A binder at this site had to deal with two kinds of surface: strands that mix greasy side chains with polar ones, and a neighbouring helix and loop where leucine and tryptophan sit between lysines. Covering the nonpolar parts of such a surface costs nearby polar groups their water, so these need new partners. The target was a pyridoxamine 5'-phosphate oxidase N-terminal domain-containing protein from a Candidatus Bathyarchaeota archaeon, and the binder was a nanobody. All structures and outcomes here were predicted by a model, and none was checked at the bench.

Target sequence: MVSLREVINKFGTLSHVVLATVEGTKPRLRPMTLVRHGASFFFATGSEANKVKQLESNPQVEIILQWKEEPNNGYIRLDGKAVRETNKETVADLYERFEYLSKLWKGPDDPTLVVYRVEARNYDYMKPGEWASIKIG

Starting nanobody: DVQLVESGGGVVQPGGSLRLSCVASGYEVFLFVLGWYRQAPGKEREKVAHIYIGGSTDYADSAKGRFTISRDESKNTVYLQMNSLRPEDTAAYYCRAYTFFGAGSYWGQGTLVTVSS

A model of the two together, with the target as the first chain:
């Protein structure tokens, strides 16, 4: 039996994922860094990015984490919403904790830094060595 | 793959000027060319200038007032305007780029600047 905690722990504190957003009726994909802080997942982007406009119109997202493991790869798909994080203390904590943010933005108050909190609805887990994924949540 | 290509280096007399360019290209364009670094012979590579996504800039003390970093987003290009050049500015100059997914940074292959009379 695969638990929700086991699935969430596969992401770790920092993971490299693919983020899907919606632009009208079209899916859009790009690589992203997904970070875990407390009980929540977050990602950061620039205020002028196309994904910001897309998320303002439609907050629906899907996120896939994939890893190689012998004899087969595993993956998890996270389905949910991305909501702009407006709590300044949370943004500042993320900025201080994750060095890549300070390379891209001058400070946590930079108006071009936009942080999203991912509100997970469910997960779809393909455990390595299995032939069918299982839905959790 | 990602490529960063510097250009504009050369030989110049003290007091002269050069403009370096760094063009980012590749299969995926999620890179932000954010900085210029330099390495003089026998020295460690050091930051010269940095431009953040929001447009703010930082300069090393040795560059302040003489060098200007700028970005042309329409051409995916970052520049370093170097004025009042001195012999101690002689170095290989490298641009550096980052991505949103934090997978480290990328370097160009460098362009040589020589300041000599």
């Amino acid at each position: 039996m695969v638990s929700l905690r086991e699935v969430i722990n596969k992401f770790g504190t920092l993971s490299h994922v693919v983020l899907a957003t919606v632009e009208g009726t079209k899916p859009r994909l790009r690589p992203m860094t997904l970070v875990r802080h407390g009980a929540s997942f977050f990602f950061a982007t620039g205020s002028e990015a196309n994904k910001v406009k897309q998320l303002e119109s439609n907050p629906q997202v899907e996120i896939i984490l994939q890893w190689k493991e012998e004899p087969n790869n595993g993956y998890i798909r996270l389905d949910g919403k991305a909501v702009r994080e407006t709590n300044k203390e949370t943004v500042a904590d993320l900025y201080e904790r994750f060095e890549y943010l300070s390379k891209l933005w001058k400070g946590p108050d930079d108006p071009t830094l936009v942080v999203y909190r991912v509100e997970a609805r469910n997960y779809d887990y393909m455990k390595p060595g299995e032939w069918a994924s299982i839905k959790i949540g | 793959d990602v490529q960063l290509v510097e250009s504009g280096g050369g030989v110049v007399q003290p007091g002269g000027s050069l403009r370096l360019s760094c063009v980012a290209s590749g299969y995926e364009v999620f890179l932000f060319v954010l900085g210029w670094y330099r390495q003089a012979p026998g020295k460690e590579r050091e930051k010269v200038a940095h431009i953040y996504i929001g447009g703010s800039t930082d300069y090393a003390d040795s560059a302040k007032g003489r060098f200007t970093i700028s970005r042309d987003e329409s051409k995916n290009t970052v520049y370093l305007q170097m004025n009042s050049l001195r012999p101690e500015d002689t170095a290989a100059y490298y641009c550096r780029a980052y991505t949103f997914f934090g997978a480290g940074s990328y370097w160009g292959q460098g362009t040589l600047v020589t300041v000599s009379s």

Numbering runs sequentially along each chain, with no antibody scheme, and replacements always refer to the nanobody. At the start, its CDR2 lay along target residues K103 to K106, while CDR3 reached target H16, P31, T33 and T45. Each step was compared with the baseline, the best design up to then.

Step 1, L34E/Y52W/F100W, ranked about level with the baseline and was not kept. In CDR2, W52 preserved the tyrosine's packing on target W105 and K106 and added K103. In CDR3, W100 only grazed the target, whereas phenylalanine had packed on T45 and W105 and made a backbone hydrogen bond to T33. E34 gave up the leucine's contact with target L104, which binder F32 picked up. Gains and losses may have cancelled.

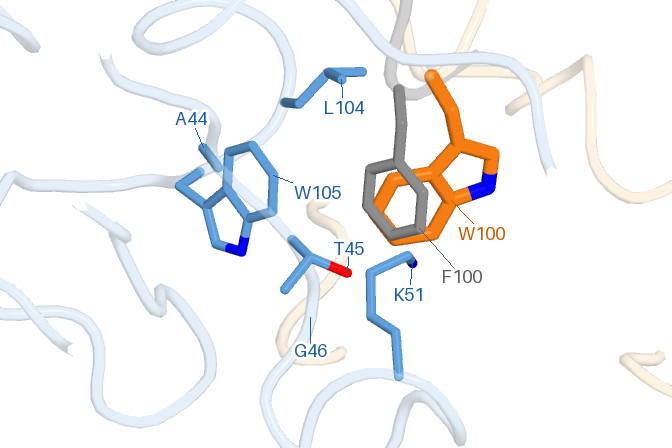
F100W near target T45, G46, L104 and W105, with the old side chain in gray, the new one in orange and target residues in blue. Only one of the repeated predictions is pictured each time, with dashes for its possible hydrogen bonds; the text counts only contacts that most of the models share.

Step 2, Y52H/S56Y/F100M/F101M, came out far behind in the prediction. The model could not place this variant reliably, so there were no new contacts to read. The two phenylalanines had covered target P31, T33, T45 and W105, and flexible methionines may have been poor substitutes for flat rings. Both CDR2 replacements also altered residues lying against target K106.

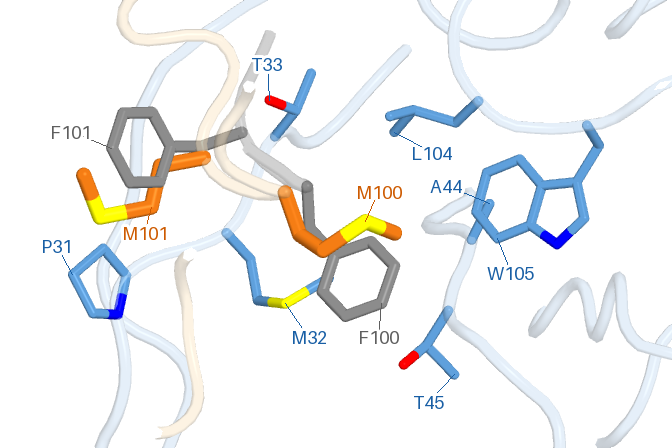
F100M and F101M with target P31, M32, T33, T45 and W105.

Step 3, V33S/F101Y, ranked far higher and became the baseline. In CDR1, the valine had made no lasting contact, but S33 hydrogen-bonded to the backbone of target K103 and packed against L104. A small hydroxyl suits an exposed backbone group because it can get close without crowding it. Y101 lay on target P31 and M32, without the phenylalanine's backbone bonds to H16 and T33. Binder E28 also gained a salt bridge to target K51. Neither replacement was tried alone, so the credit stayed with the pair.

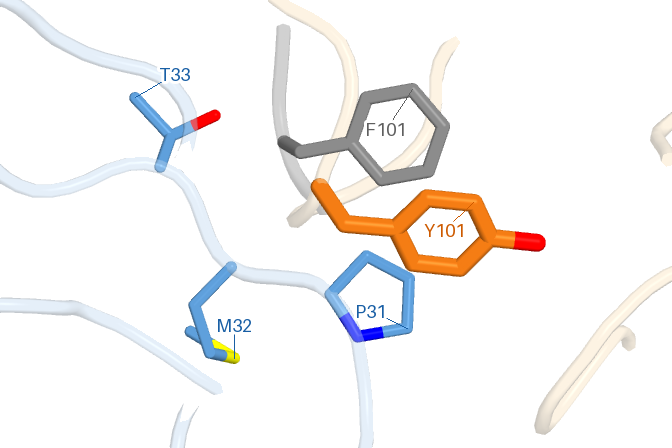
F101Y beside target P31, M32 and T33.

With T57I/T99N/G102A, step 4 fell far behind. Binder T57 had made a backbone hydrogen bond to target K106, which I57 merely brushed. N99 was as marginal on target L104 as the threonine, and A102 gained a backbone bond to target H16. Other contacts were gained too, so the interface did not account well for so large a drop.

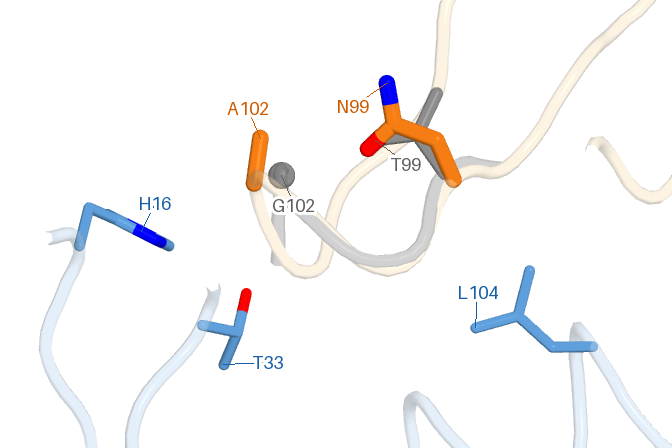
G102A and T99N with target H16, T33 and L104.

Step 5, Y52D/Y101V/G102H/A103V, also ranked far lower, and no dependable binding position emerged. Binder Y52 had spanned target K103, L104, W105 and K106. An aspartate might look attractive between two lysines, but it offers little surface for their long carbon chains or for the hydrophobic residues between them. That was only one possible cause, since three consecutive CDR3 residues changed as well.

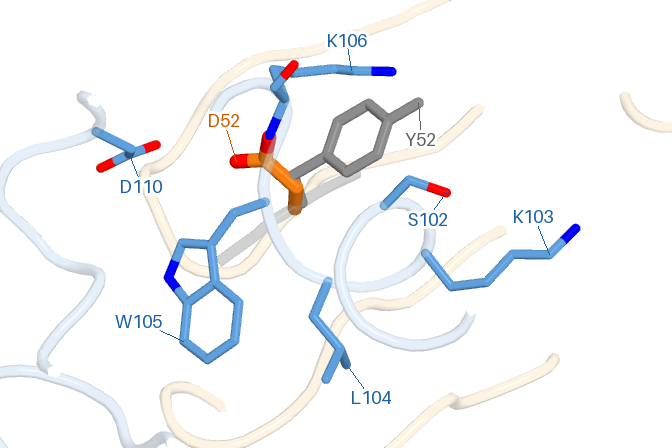
Y52D with target K103, L104, W105 and K106.

Step 6 tried E28L/F100Y/Y101V and came out behind. L28 lost the glutamate's salt bridge to target K51 and its hydrogen bond to the N50 backbone. Binder Y100 packed on target T45, G46, L104 and W105 and bonded to the G46 backbone, but the phenylalanine's backbone bonds to T33 were gone. V101 touched target R30 and P31 and no longer reached M32. CDR3 seemed to have traded away part of its hold on that strand.

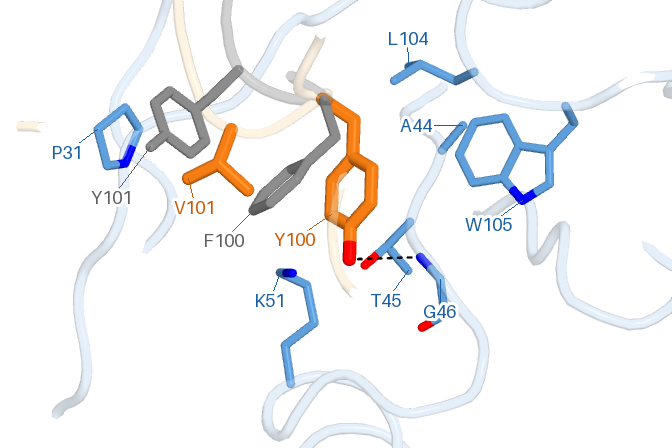
F100Y and Y101V with target P31, T45, G46, L104 and W105.

I53L/F100S, in step 7, ranked much lower. In CDR2, L53 reproduced the isoleucine's backbone bond to target L104 and its packing on L104 and W105. S100 lost both the packing on target M32 and the backbone bonds to T33, and several CDR1 contacts disappeared. The contacts pointed toward the missing ring, which may have helped hold the loop against the strand, though L53 could not be cleared.

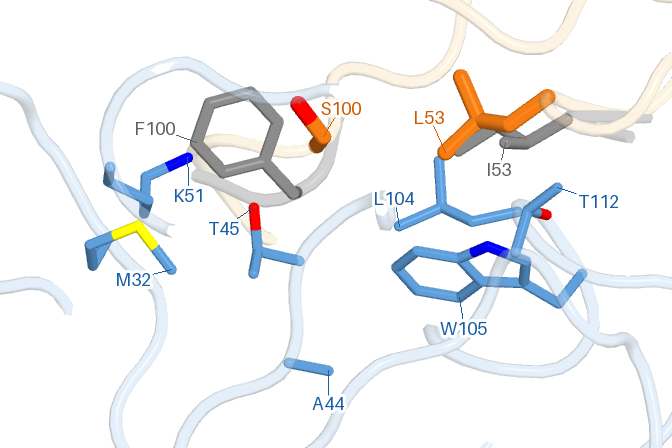
F100S and I53L with target M32, T45, L104 and W105.

Step 8, V29S/L34A/F100Y/G102R, came out ahead and was carried forward. This time binder Y100 kept the contacts with target M32 and T33, packed on T45 and W105, and hydrogen-bonded to T45. Where glycine had hardly made contact, R102 packed on target H16, hydrogen-bonded to it and made a backbone bond to T33. Binder Y101 gained backbone bonds to T33 as well.

Positions 29 and 34 made no steady contact before or after, and the salt bridge from binder E28 to target K51 was lost. A firmer fit of CDR3 along the strand plausibly outweighed that loss. F100Y had also been part of step 6, so its value could not be judged apart from the replacements that came with it.

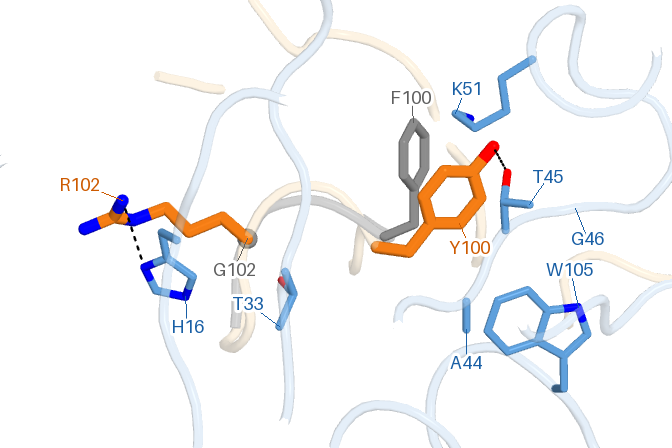
F100Y and G102R with target H16, T33, T45 and W105.

In step 9, Y52F/Y100R landed far behind the new baseline. F52 covered the same four target residues as tyrosine, although the salt bridge from binder D58 to target K106 vanished. R100 still bonded to target T45, but it lost M32 and W105 and brought a positive charge close to K51. Repulsion and poorer packing were both plausible costs.

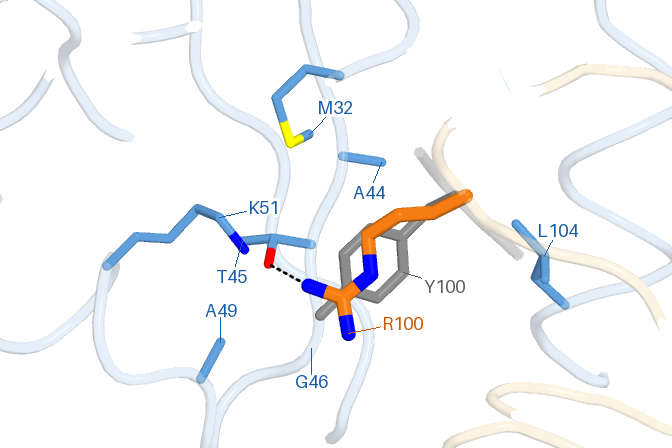
Y100R with target M32, T45, K51 and L104.

Step 10, S33F/D58W/Y100D, ranked far lower too. D100 formed a salt bridge with target K51 and kept M32 and T45, but lost W105. F33 exchanged the serine's hydrogen bond to the target K103 backbone for packing, while binder Y52 lost contact with K103 and L104, perhaps through crowding. W58 gave up the salt bridge to target K106 and found nothing in return. One new charge pair was not enough to rescue this combination.

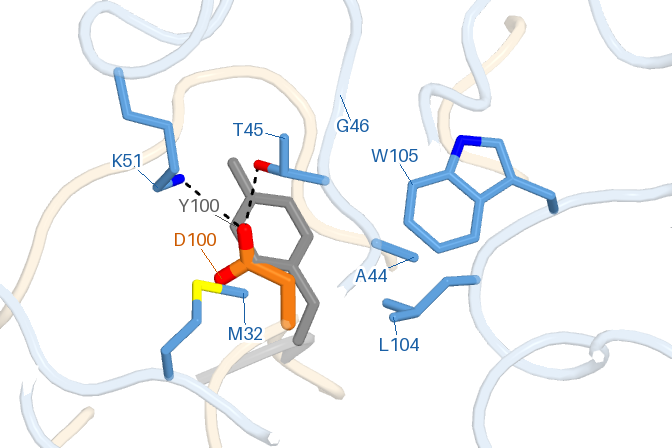
Y100D with target M32, T45, K51 and W105.

Y27F/S33M/Y52N/R102Y put step 11 far behind, with no trustworthy model of the complex. Binder Y27 had no steady contact to lose. The other replacements removed the serine that bonded to target K103, the ring over K103 to K106 and the arginine on H16. Disturbing all three CDRs at once may have left too little to orient the nanobody.

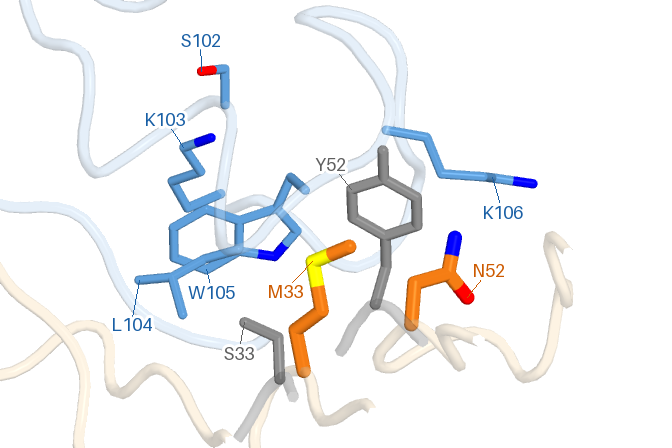
Y52N and S33M with target K103, L104, W105 and K106.

Step 12, D58E/Y100A/Y101W/R102P, ranked lower. E58 kept the negative charge but only skimmed target K106, suggesting that side-chain length mattered for the salt bridge. Of the tyrosine's contacts, A100 retained just a backbone bond to target T33. W101 packed on target H16, P31 and M32, and P102 on H16, but both positions lost their hydrogen bonds. Proline has no backbone NH to offer a strand.

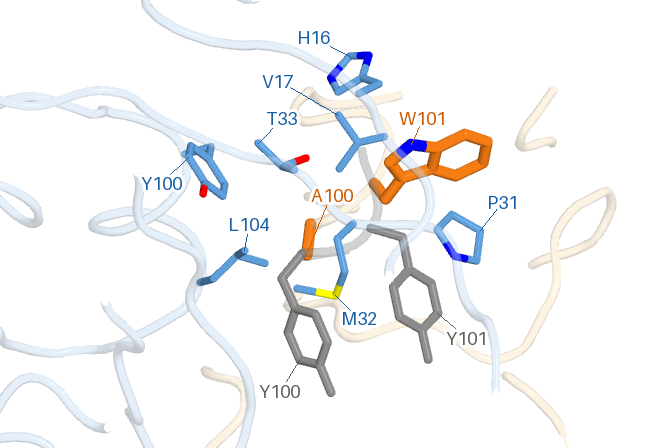
Y100A and Y101W with target H16, P31, M32 and T33.

Step 13, L31I/F32H/G104S, ranked higher and took over as the baseline. Binder positions 31 and 104 had no lasting target contact in either form, and H32 touched target L104 as lightly as phenylalanine had. The only gain was packing of binder H50 on target K103. These replacements may have adjusted the shape of CDR1 and CDR3, but the contacts left the improvement largely unexplained.

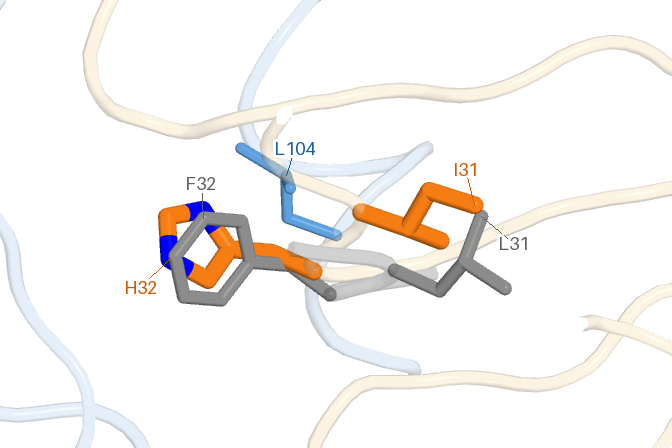
F32H and L31I with target L104.

Step 14, T57Y/Y101I, came out behind in the prediction. Y57 remained at the fringe of target K106, like the threonine. I101 kept the backbone bonds to target T33 and added one to H16, while binder A103 lost its own to H16. The isoleucine packed only on target P31, where tyrosine had covered R30, P31 and M32, so reduced coverage was a likely cost.

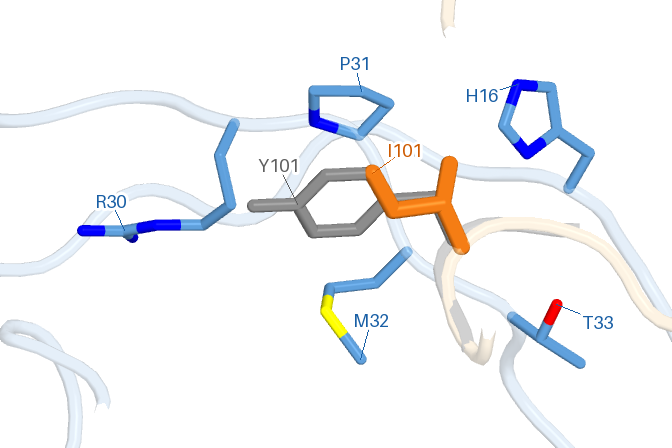
Y101I with target H16, R30, P31, M32 and T33.

For step 15, G54W/Y101W, the ranking was much lower. In CDR2, W54 added packing on target E48 and T112, where glycine had scarcely touched T112. W101 held target P31 and M32 but lost R30, and binder positions 100 and 101 both lost their backbone-to-backbone bonds with target T33. Binder Y52 also came off target K103. The extra bulk may have pushed both loops out of their closest fit.

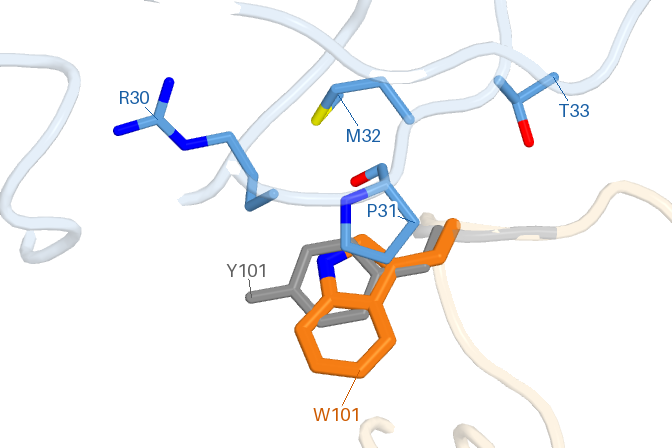
Y101W with target R30, P31, M32 and T33.

Step 16, H50W/Y52L/I53L, came out far behind. W50 kept the hydrogen bond to the target K103 backbone, but neither it nor L52 packed on that lysine. L53, which had held its contacts in step 7, now lost target L104 and W105. Binder D58 parted from target K106, and binder Y100 lost its bonds to T33. The CDR2 residues appeared to work as a unit that also helped position CDR3.

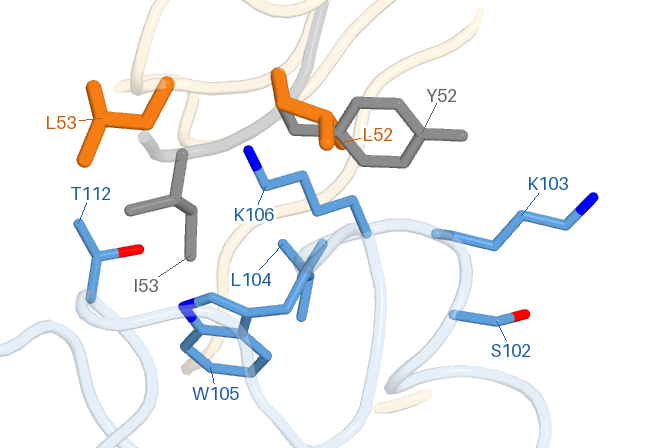
Y52L and I53L with target K103, L104, W105 and K106.

Step 17, D58T/Y100F, ranked below the baseline. F100 kept the tyrosine's packing and backbone bonds but, lacking the hydroxyl, lost the hydrogen bond to target T45. Uncharged T58 could not form the salt bridge to target K106, and binder A103 lost its backbone bond to H16. The result suggested that these polar contacts mattered, without showing which mattered most.

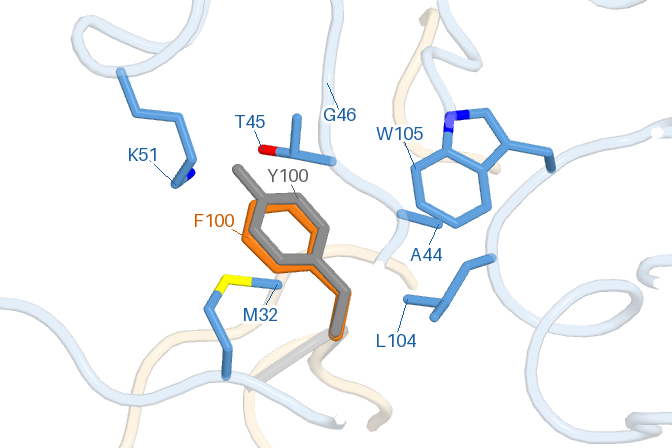
Y100F with target M32, T45 and W105.

Step 18, S56L/T57I/Y101L, ranked far lower, and the model settled on no reliable arrangement. Binder S56 and T57 had only brushed target K106, and greasy replacements may have suited that charged edge poorly. L101 removed the ring that had lain across target R30, P31 and M32. Their separate effects could not be told apart.

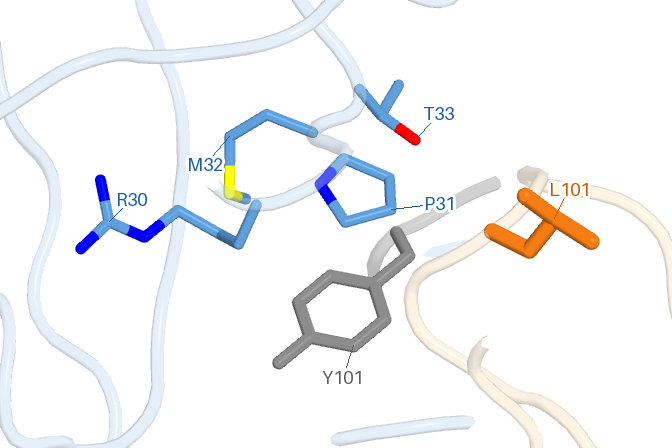
Y101L, laid onto the earlier design's pose, with target R30, P31, M32 and T33.

The best design overall was the one from step 13. It carried V29S/L31I/F32H/V33S/L34A/F100Y/F101Y/G102R/G104S, ranked far above the start and had a confidently predicted interface.

Final nanobody: DVQLVESGGGVVQPGGSLRLSCVASGYESFIHSAGWYRQAPGKEREKVAHIYIGGSTDYADSAKGRFTISRDESKNTVYLQMNSLRPEDTAAYYCRAYTYYRASSYWGQGTLVTVSS

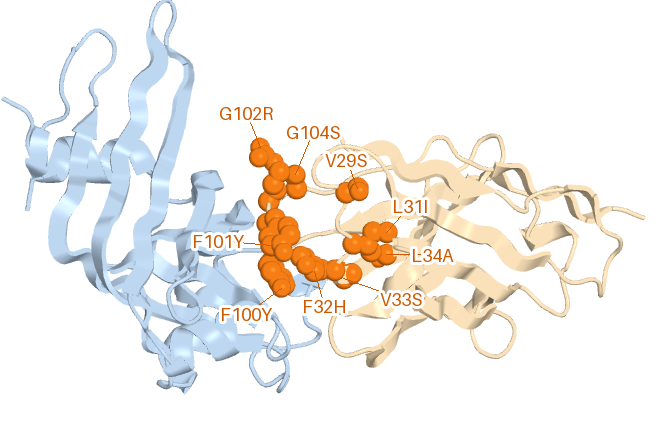
The whole final complex, with the target in pale blue, the nanobody in pale orange and side chains that differ from the start as orange spheres.

The predictions favored a binder that held two patches together. On the strands, binder positions 100 to 103 made backbone hydrogen bonds to target T33. The preferred side chains were a tyrosine at 100, packing on target M32, T45 and W105 and bonding to T45, a tyrosine at 101 across R30 to M32, and an arginine at 102 against H16. On target K103 to K106, the predictions favored a small hydroxyl at binder position 33, histidine at 50, a large aromatic at 52, isoleucine at 53 and aspartate at 58 for the salt bridge. At 52, tyrosine was retained, and only tryptophan appeared in a variant that held level.

The predictions went against combinations with small or charged residues at binder position 100, aliphatic residues or tryptophan at 101, bulk at 33, 54, 56 or 57, or the loss of D58. Because replacements always came in groups, these were trends and not verdicts on single residues. Overall, the model favored aromatic rings over the nonpolar surfaces, with neighbouring side chains that left room for hydrogen bonds to the target's backbone.